# Antibody variants against an SXP/RAL-2 family protein

The target is an SXP/RAL-2 family Ani s 5-like cation-binding domain-containing protein from Panagrolaimus.

Target sequence: MSSSKREEMKKLFVDTIASTLNDEQKKKFNDIIDNKDLTKQQMRDQIKSFCESCGDATAAKFQEVHGKFEAKKAEYAAKIKENEGKLSAETKALLAQAKTIHEDLTITHAQEHEKMQALLGGAPASAKDELKALGEPFTDLLK

Starting antibody Fv, with heavy (HC) and light (LC) chains each numbered sequentially: VH: QVQLQQSGDDLVKPGASVKLSCKASGYTFTSYDMDWIKQRPGQGLEWIGRILPDNGLTYYNEIFKGKATLTVDISSSTAYIQLSSLSSEDSAVYFCARRGNRGHYFAYWGQGTSVTVSS VL: DIQMTQSPASLSASVGETVTITCRTSGDISKYLAWYQQKQGKSPQLLVYNADNLADGVPSRFSGSGSVTQYTLKISSLQPEDFGNYYCQHTAQLPFTFGGGTKVEIK

Backbone model:
Amino acid sequence: MSSSKREEMKKLFVDTIASTLNDEQKKKFNDIIDNKDLTKQQMRDQIKSFCESCGDATAAKFQEVHGKFEAKKAEYAAKIKENEGKLSAETKALLAQAKTIHEDLTITHAQEHEKMQALLGGAPASAKDELKALGEPFTDLLK
Amino acid sequence: QVQLQQSGDDLVKPGASVKLSCKASGYTFTSYDMDWIKQRPGQGLEWIGRILPDNGLTYYNEIFKGKATLTVDISSSTAYIQLSSLSSEDSAVYFCARRGNRGHYFAYWGQGTSVTVSS
Amino acid sequence: DIQMTQSPASLSASVGETVTITCRTSGDISKYLAWYQQKQGKSPQLLVYNADNLADGVPSRFSGSGSVTQYTLKISSLQPEDFGNYYCQHTAQLPFTFGGGTKVEIK
Repeated sequence: MSSSKREEMKKLFVDTIASTLNDEQKKKFNDIIDNKDLTKQQMRDQIKSFCESCGDATAAKFQEVHGKFEAKKAEYAAKIKENEGKLSAETKALLAQAKTIHEDLTITHAQEHEKMQALLGGAPASAKDELKALGEPFTDLLK
Repeated sequence: QVQLQQSGDDLVKPGASVKLSCKASGYTFTSYDMDWIKQRPGQGLEWIGRILPDNGLTYYNEIFKGKATLTVDISSSTAYIQLSSLSSEDSAVYFCARRGNRGHYFAYWGQGTSVTVSS
Repeated sequence: DIQMTQSPASLSASVGETVTITCRTSGDISKYLAWYQQKQGKSPQLLVYNADNLADGVPSRFSGSGSVTQYTLKISSLQPEDFGNYYCQHTAQLPFTFGGGTKVEIK
């Protein structure tokens, strides 16, 4: 997924939840989202706790949108697995390392970005070219 | 079994403050919001606000801002409400309540604490 | 804020009668509505949650229904222990608000 597409999905999630909030609640919600010091786990927990504490309507909308994101992630994982056999050993190793970084909930989103950039900066050009040739979701790793 | 045990009734003077407690047992205290509800004699129910024990985040009904302050002590699994600048309109029964597992309805209620402000 | 209009404010009924209490809301609350019974000098007790789910231990003569902005609590075959006050409450969004209450008295 391109960084533009990732931004669009994030905005849709935020806007959908915000539609159930008054102005004071929106400010509290955005304060969580904008906190650069939170680990990925902390941010997930705080957003969930916030949405669940704002009443049943906000909690229901959070579950609905979260379920859509989980379904989309499962689609992407299946597509990666389907194409995995077409990839060189170097490219499979790259994807495994990227998966480890994405699954690490103990780091911030900024730290995840830095680790991904370092991983891609050290990756062979041939591995990057294989990912480009396969298109999405593999090209998403290169951004 | 979920239980909410509230502090005993208080008789207080106008202008004073009072702090009421609600001791929770039978569940993980930090996993559920705690809410407070006011009932004046012969009157209906008013939601005061809620506190999330895990992070201390509070939400107040606008009409109780400046009147009520919600806090928790995680180590004793106890929630508190402090009422300031007491007047006769603050004479009421105060309940703590915890939501149910399937929504924000109040499945569990404390026994109530009566506050009487003598004039 | 969502306003709750509960009616009637009081009713008188005999043991064995069926009574109905109505709660109207100023906005769509998507069935996020609870009903409580409160006997004199006691804490409220949950009867119905999410409009039509009976709480554990509540007799089956109690039932809830409704959607959008109109909700009903029905008590079939009224028993002596059912006299008291009844309140609706929405839980859709903060602040939570309660209906004004219905006093059910013996005729």

All structures and binding outcomes here are predictions from modeled complexes, not measurements.

## 1. HC Arg50 and Tyr59

Problem: In CDR-H2, HC Arg50 hydrogen-bonds to the backbone of target Ser53, while HC Tyr59 bonds to Ser53 and rests against target Cys54. Describe the change in predicted affinity on swapping arginine 50 to serine and tyrosine 59 to lysine.

Solution: Predicted affinity falls sharply, so the starting design remains the reference, the best so far. The variant cannot be placed reliably on the target. Serine probably lacks arginine's reach and lysine lacks tyrosine's flat surface, but the two effects cannot be separated.

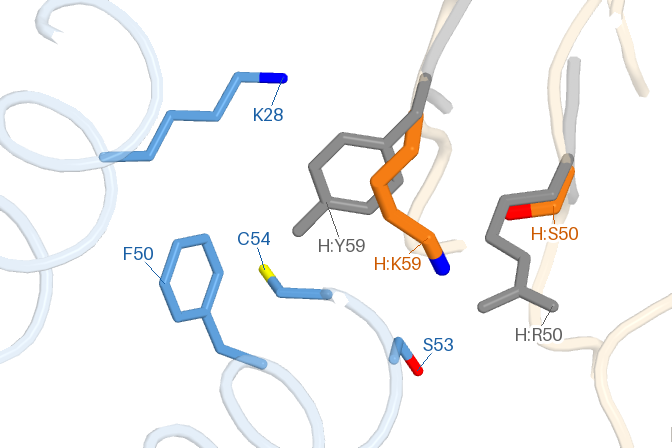
HC arginine 50 to serine and tyrosine 59 to lysine near target Lys28, Phe50, Ser53 and Cys54, with old side chains gray, new ones orange and target residues blue. In every panel, a dashed line is a polar contact in that particular model; some don't hold up in repeat predictions, and the text doesn't count them.

## 2. HC His104

Problem: HC His104, in CDR-H3, bonds to the backbone of target Glu52, lies against Ser53, Gly55 and Asp56, and bonds to Asp56 through its own backbone. Could you tell me whether swapping histidine 104 to lysine loses or gains predicted affinity?

Solution: It loses predicted affinity, and the reference stays. Lysine keeps both hydrogen bonds and trades packing on target Ser53 for Glu52, but forms no salt bridge. A long, flexible cation may be costly to hold here without one.

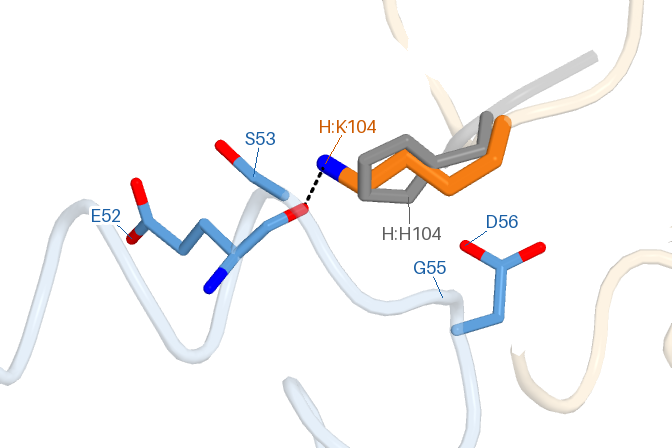
HC histidine 104 to lysine, with target Glu52, Ser53, Gly55 and Asp56.

## 3. LC Tyr32

Problem: LC Tyr32, in CDR-L1, rests against target Asp56 and Ala57. Is the tyrosine 32 to phenylalanine variant predicted to bind less well than the reference?

Solution: No, about as well, and the swap is not kept. Phenylalanine covers the same residues, suggesting that the hydroxyl adds little. HC Tyr59 also picks up packing on target Lys28 and Phe50.

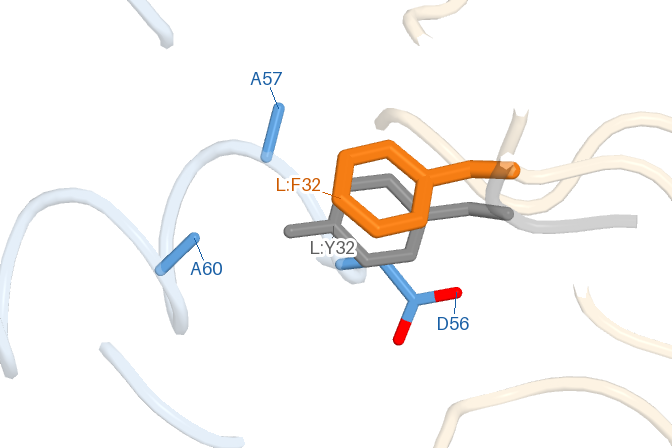
LC tyrosine 32 to phenylalanine, with target Asp56, Ala57 and Ala60.

## 4. LC Ala92

Problem: LC Ala92, in CDR-L3, makes backbone-to-backbone hydrogen bonds with target Asp56 and Ala57. What is the expected affinity change for the alanine 92 to serine variant?

Solution: An increase is expected, and this variant becomes the reference. Serine keeps the same bonds. HC Tyr59 gains packing on target Lys28 and Phe50, but that brought no benefit in variant 3, so the contacts leave the gain unexplained.

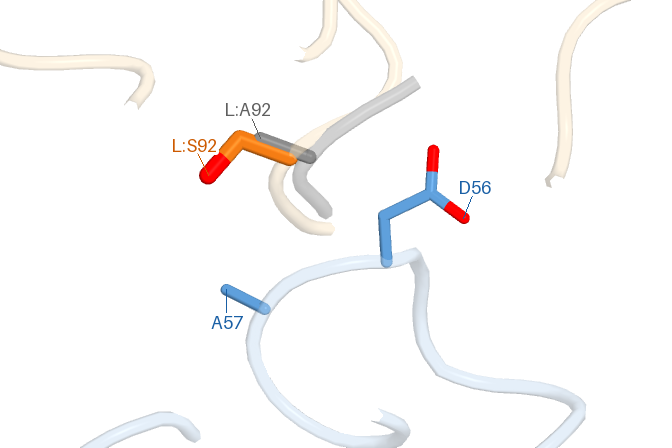
LC alanine 92 to serine, with target Asp56 and Ala57.

## 5. HC Thr58 and LC Phe96

Problem: The backbone of HC Thr58, in CDR-H2, bonds to target Lys28, and LC Phe96, in CDR-L3, covers target Gly55. Describe the predicted effect of swapping threonine 58 to arginine and phenylalanine 96 to threonine.

Solution: Predicted affinity holds steady, and neither swap is kept. The arginine only grazes target Glu24 and Lys28, and the threonine makes no lasting contact. HC Asp33 lets go of target Ser53, while HC Leu52 and Tyr59 gain contacts there and HC Leu57 meets Lys28, perhaps offsetting the losses.

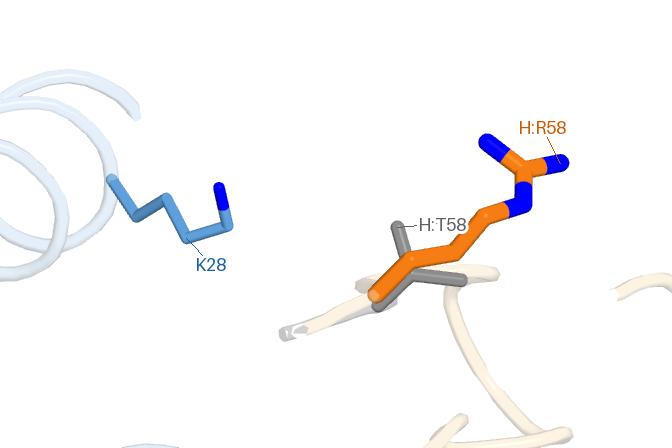
HC threonine 58 to arginine, with target Lys28.

## 6. LC Thr91

Problem: LC Thr91, in CDR-L3, bonds to target Asp56 through both backbone and side chain. Please say whether the threonine 91 to isoleucine variant loses or gains predicted affinity.

Solution: It loses a great deal of predicted affinity, and the reference stands. No dependable binding pose emerges. Isoleucine is branched like threonine, but probably fails because it is larger and offers the aspartate no hydroxyl.

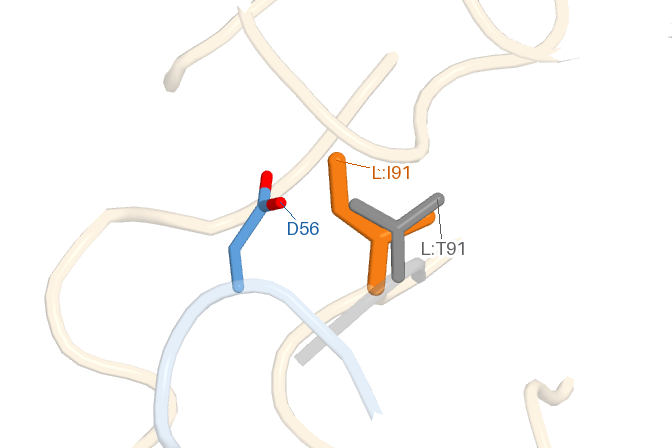
LC threonine 91 to isoleucine, with target Asp56.

## 7. LC Thr91

Problem: The reference retains LC Thr91 and its two bonds to target Asp56. Is the threonine 91 to arginine variant predicted to bind less well?

Solution: Yes, far less well, so threonine stays. The model again finds no trustworthy pose. Arginine could pair with an aspartate in principle, but both replacements suggest that this spot needs a small hydrogen-bond donor.

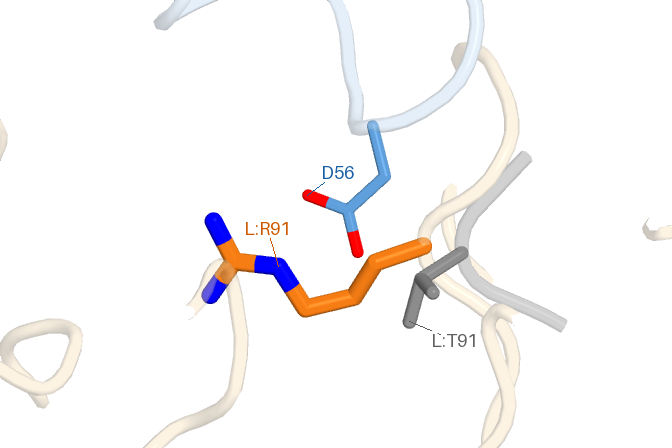
LC threonine 91 to arginine, with target Asp56.

## 8. LC Tyr32

Problem: LC Tyr32 still lies against target Asp56 and Ala57, now with LC Ser92 present. What affinity change is expected from swapping tyrosine 32 to phenylalanine?

Solution: None to speak of is expected, and the reference is unchanged. The ring keeps both contacts. Elsewhere, HC Tyr59 replaces HC Asp33 in bonding to target Ser53, apparently an even trade.

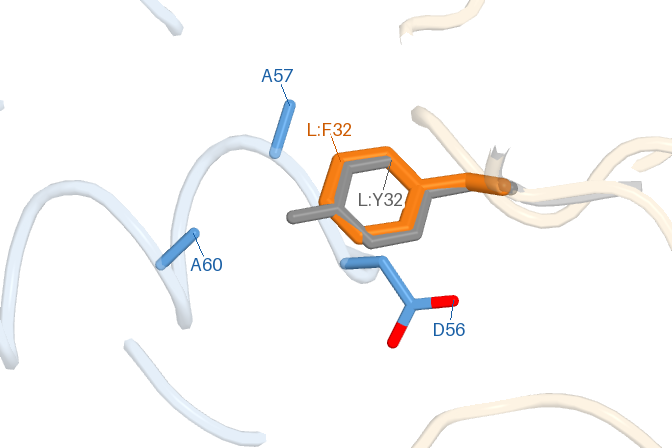
LC tyrosine 32 to phenylalanine, with target Asp56, Ala57 and Ala60.

## 9. LC Leu94

Problem: LC Leu94, in CDR-L3, sits against target Cys54. Describe how predicted affinity responds to swapping leucine 94 to methionine.

Solution: Predicted affinity stays about level, and leucine is retained. Methionine also packs against target Cys54, so either hydrophobic side chain of this size seems adequate.

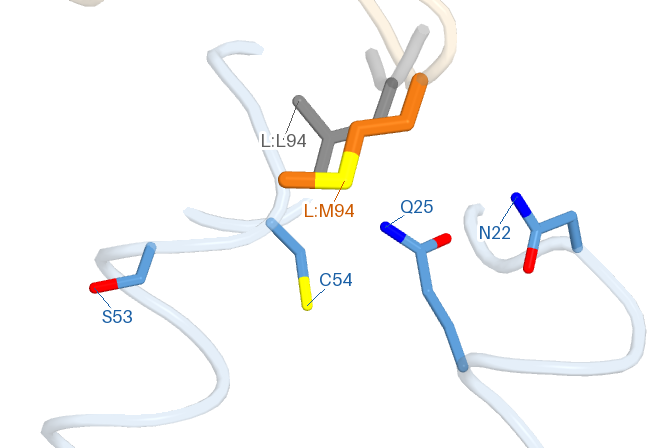
LC leucine 94 to methionine, with target Asn22, Gln25, Ser53 and Cys54.

## 10. LC Gln93

Problem: LC Gln93, in CDR-L3, only brushes target Thr20, Cys54 and Gly55. Could you tell me whether the glutamine 93 to asparagine variant loses or gains predicted affinity?

Solution: It gains predicted affinity and becomes the reference, carrying LC Ser92 forward. Asparagine lightly touches target Thr20, Cys54, Ala57 and Thr58. The shorter amide may fit more easily, though such faint contacts do not explain the gain.

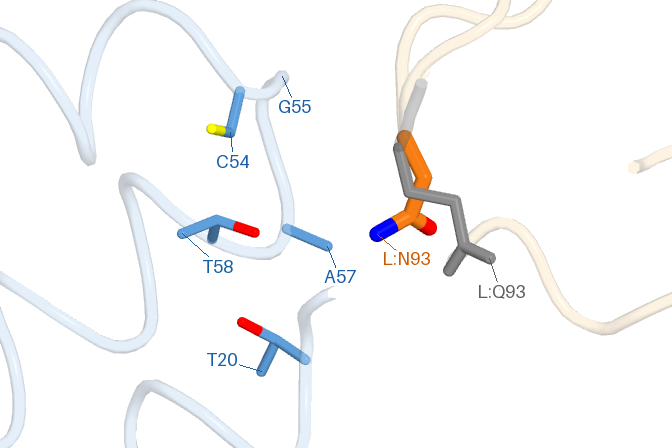
LC glutamine 93 to asparagine, with target Thr20, Cys54, Gly55, Ala57 and Thr58.

## 11. HC Asp33 and LC Tyr32

Problem: HC Asp33, in CDR-H1, bonds to and presses on target Ser53, while LC Tyr32 covers target Asp56 and Ala57. Is a variant swapping aspartate 33 to leucine and tyrosine 32 to leucine predicted to bind less well?

Solution: Yes, much less well, and both swaps are dropped. The leucines keep the packing, but the bond to target Ser53 disappears and HC Tyr59 leaves target Cys54. That bond also lapsed harmlessly in variants 5 and 8, where Tyr59 supplied another. The uncompensated loss, the missing aromatic ring or both may be responsible.

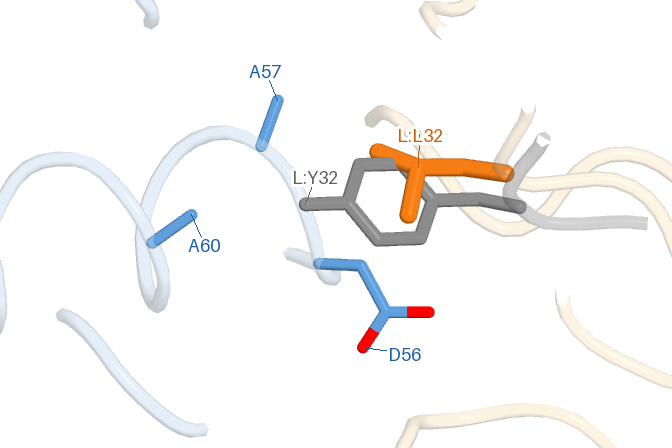
LC tyrosine 32 to leucine, with target Asp56, Ala57 and Ala60.

## 12. HC Arg50 and Leu52

Problem: In CDR-H2, HC Arg50 bonds to the backbone of target Ser53, and HC Leu52 skims target Ser49 and Ser53. What affinity change is expected from swapping arginine 50 to leucine and leucine 52 to methionine?

Solution: A large decrease is expected, so the reference stays. HC Leu50 scarcely reaches target Ser53, although HC Met52 packs against target Phe50 and Ser53, and HC Arg99 now bonds to the Ser53 backbone. With variant 1, this points toward a need for Arg50, but neither variant isolates it.

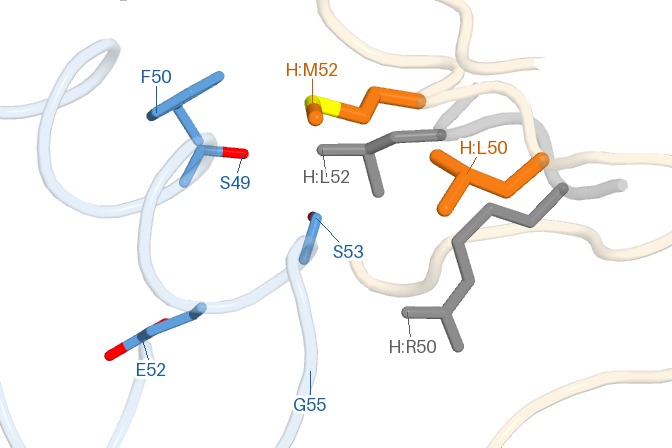
HC arginine 50 to leucine and leucine 52 to methionine, with target Ser49, Phe50, Glu52, Ser53 and Gly55.

## 13. LC Tyr32

Problem: With LC Ser92 and Asn93 in place, LC Tyr32 still contacts target Asp56 and Ala57. Describe the predicted result of swapping tyrosine 32 to phenylalanine.

Solution: Predicted affinity holds steady, and tyrosine stays. The contacts are unchanged, again suggesting that the hydroxyl is dispensable.

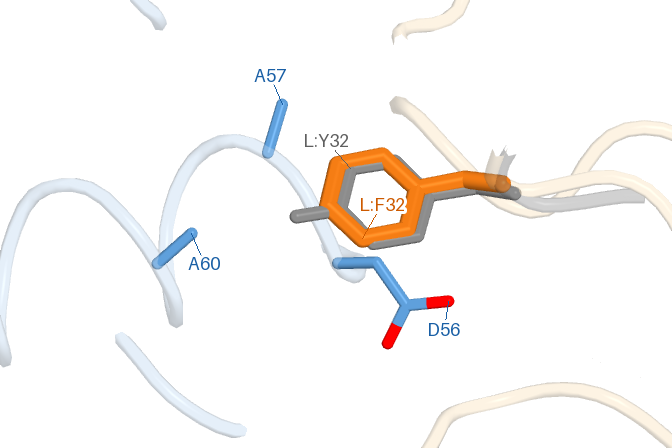
LC tyrosine 32 to phenylalanine, with target Asp56, Ala57 and Ala60.

## 14. HC Thr58

Problem: HC Thr58 holds target Lys28 through a backbone hydrogen bond. Please say whether the threonine 58 to isoleucine variant loses or gains predicted affinity.

Solution: Neither gain nor loss is predicted, and the swap is set aside. Isoleucine keeps the bond while nearby packing reshuffles. The side chain probably matters little because the backbone makes the contact.

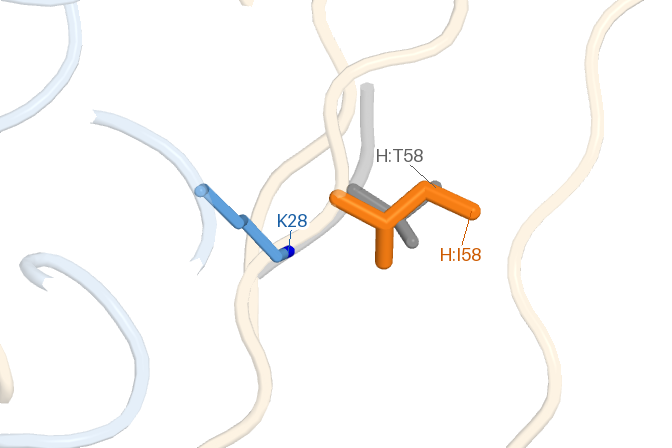
HC threonine 58 to isoleucine, with target Lys28.

## 15. HC Gly103

Problem: HC Gly103, in CDR-H3, is only just in contact with target Asp56. Is the glycine 103 to aspartate variant predicted to bind less well?

Solution: No, about equally well, and the reference is unchanged. The swap puts a negative charge near target Asp56. New hydrogen bonds from HC His104 to Asp56 and between the backbones of LC Leu94 and target Cys54 may offset the repulsion.

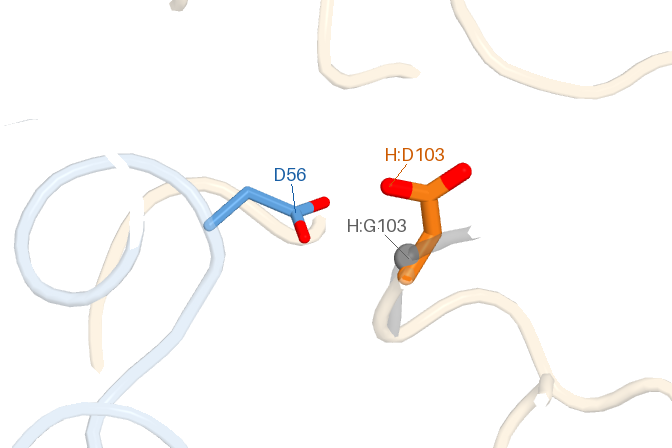
HC glycine 103 to aspartate, with target Asp56.

## 16. HC Gly103 and LC Leu94

Problem: HC Gly103 grazes target Asp56, and LC Leu94 rests on target Cys54. What affinity change is expected from swapping glycine 103 to arginine and leucine 94 to proline?

Solution: A decrease is expected, and neither swap is kept. Arginine hardly touches target Asp56, while proline still meets Cys54. LC Asn93 gains a bond to target Thr58, but HC Tyr59 loses packing on target Phe50 and Cys54. Proline may constrain its loop, or arginine may add unhelpful bulk.

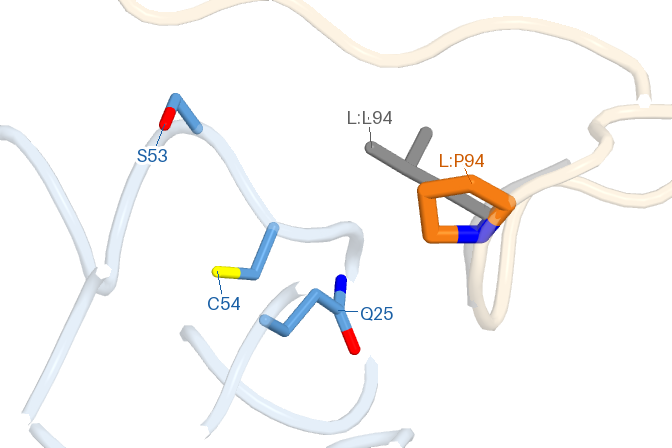
LC leucine 94 to proline, with target Gln25, Ser53 and Cys54.

## 17. HC Asp54 and His104

Problem: HC Asp54, in CDR-H2, has no lasting target contact. HC His104 bonds to target Glu52 and Asp56 and lies against Ser53, Gly55 and Asp56. Describe the predicted effect of swapping aspartate 54 to glutamate and histidine 104 to serine.

Solution: Predicted affinity rises, and this variant becomes the reference. The longer glutamate reaches target Ser49 with a hydrogen bond, while serine keeps only the backbone bond to Asp56. HC Arg99 forms a salt bridge with target Glu52, and HC Arg50 gains packing on Ser53. The small serine may make room for that bridge, but neither swap is tested alone.

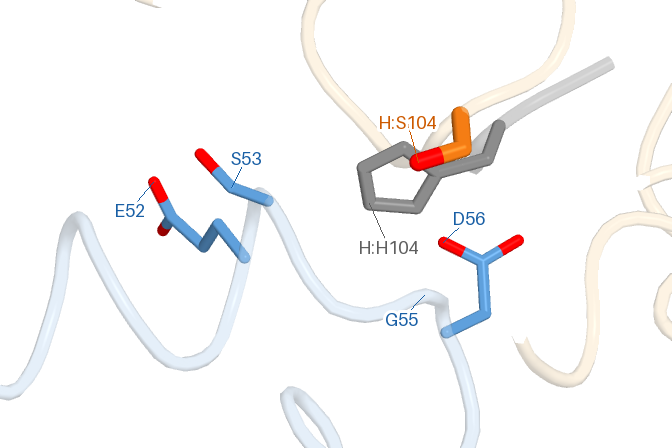
HC histidine 104 to serine, with target Glu52, Ser53, Gly55 and Asp56.

## What the predictions favor

Variant 17 is the best overall, with a confidently modeled interface and far better predicted binding than the start. It carries LC alanine 92 to serine, LC glutamine 93 to asparagine, HC aspartate 54 to glutamate and HC histidine 104 to serine.

Its sequence: VH: QVQLQQSGDDLVKPGASVKLSCKASGYTFTSYDMDWIKQRPGQGLEWIGRILPENGLTYYNEIFKGKATLTVDISSSTAYIQLSSLSSEDSAVYFCARRGNRGSYFAYWGQGTSVTVSS VL: DIQMTQSPASLSASVGETVTITCRTSGDISKYLAWYQQKQGKSPQLLVYNADNLADGVPSRFSGSGSVTQYTLKISSLQPEDFGNYYCQHTSNLPFTFGGGTKVEIK

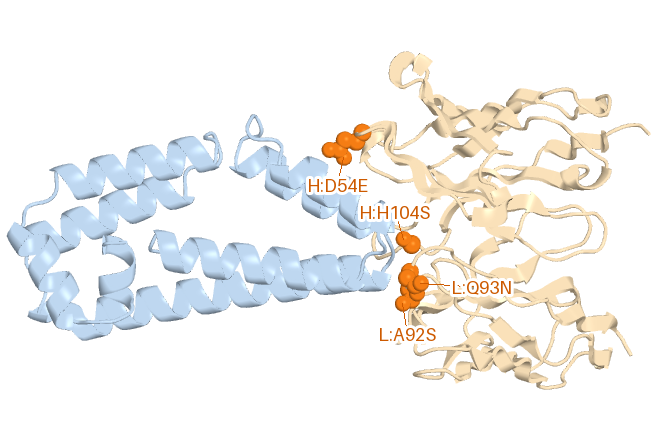
The whole final complex, with the target pale blue, the binder pale orange and side chains that differ from the start as orange spheres.

The interface centers on target Glu52 to Ala57, where Gly55 links two helices. At target Asp56, the predictions favor the small hydroxyl-bearing LC Thr91, backbone bonds from LC Ser92 and HC Ser104, and an aromatic ring at LC 32. They also favor asparagine at LC 93, and accept leucine or methionine at LC 94 against target Cys54.

At target Ser53, they favor keeping the polar HC Asp33 and Arg50 and the aromatic HC Tyr59, although these are changed only in paired swaps. Around this center, the best model pairs HC Glu54 with target Ser49, HC Arg99 with target Glu52, and framework HC Lys65 with target Glu24. The backbone of HC 58 holds target Lys28 and tolerates different side chains.

The predictions argue against bulky replacements for LC Thr91, lysine at HC 104, and paired swaps that strip polar partners from target Ser53. Adding a positive charge near target Asp56 brings no predicted gain in any variant tried.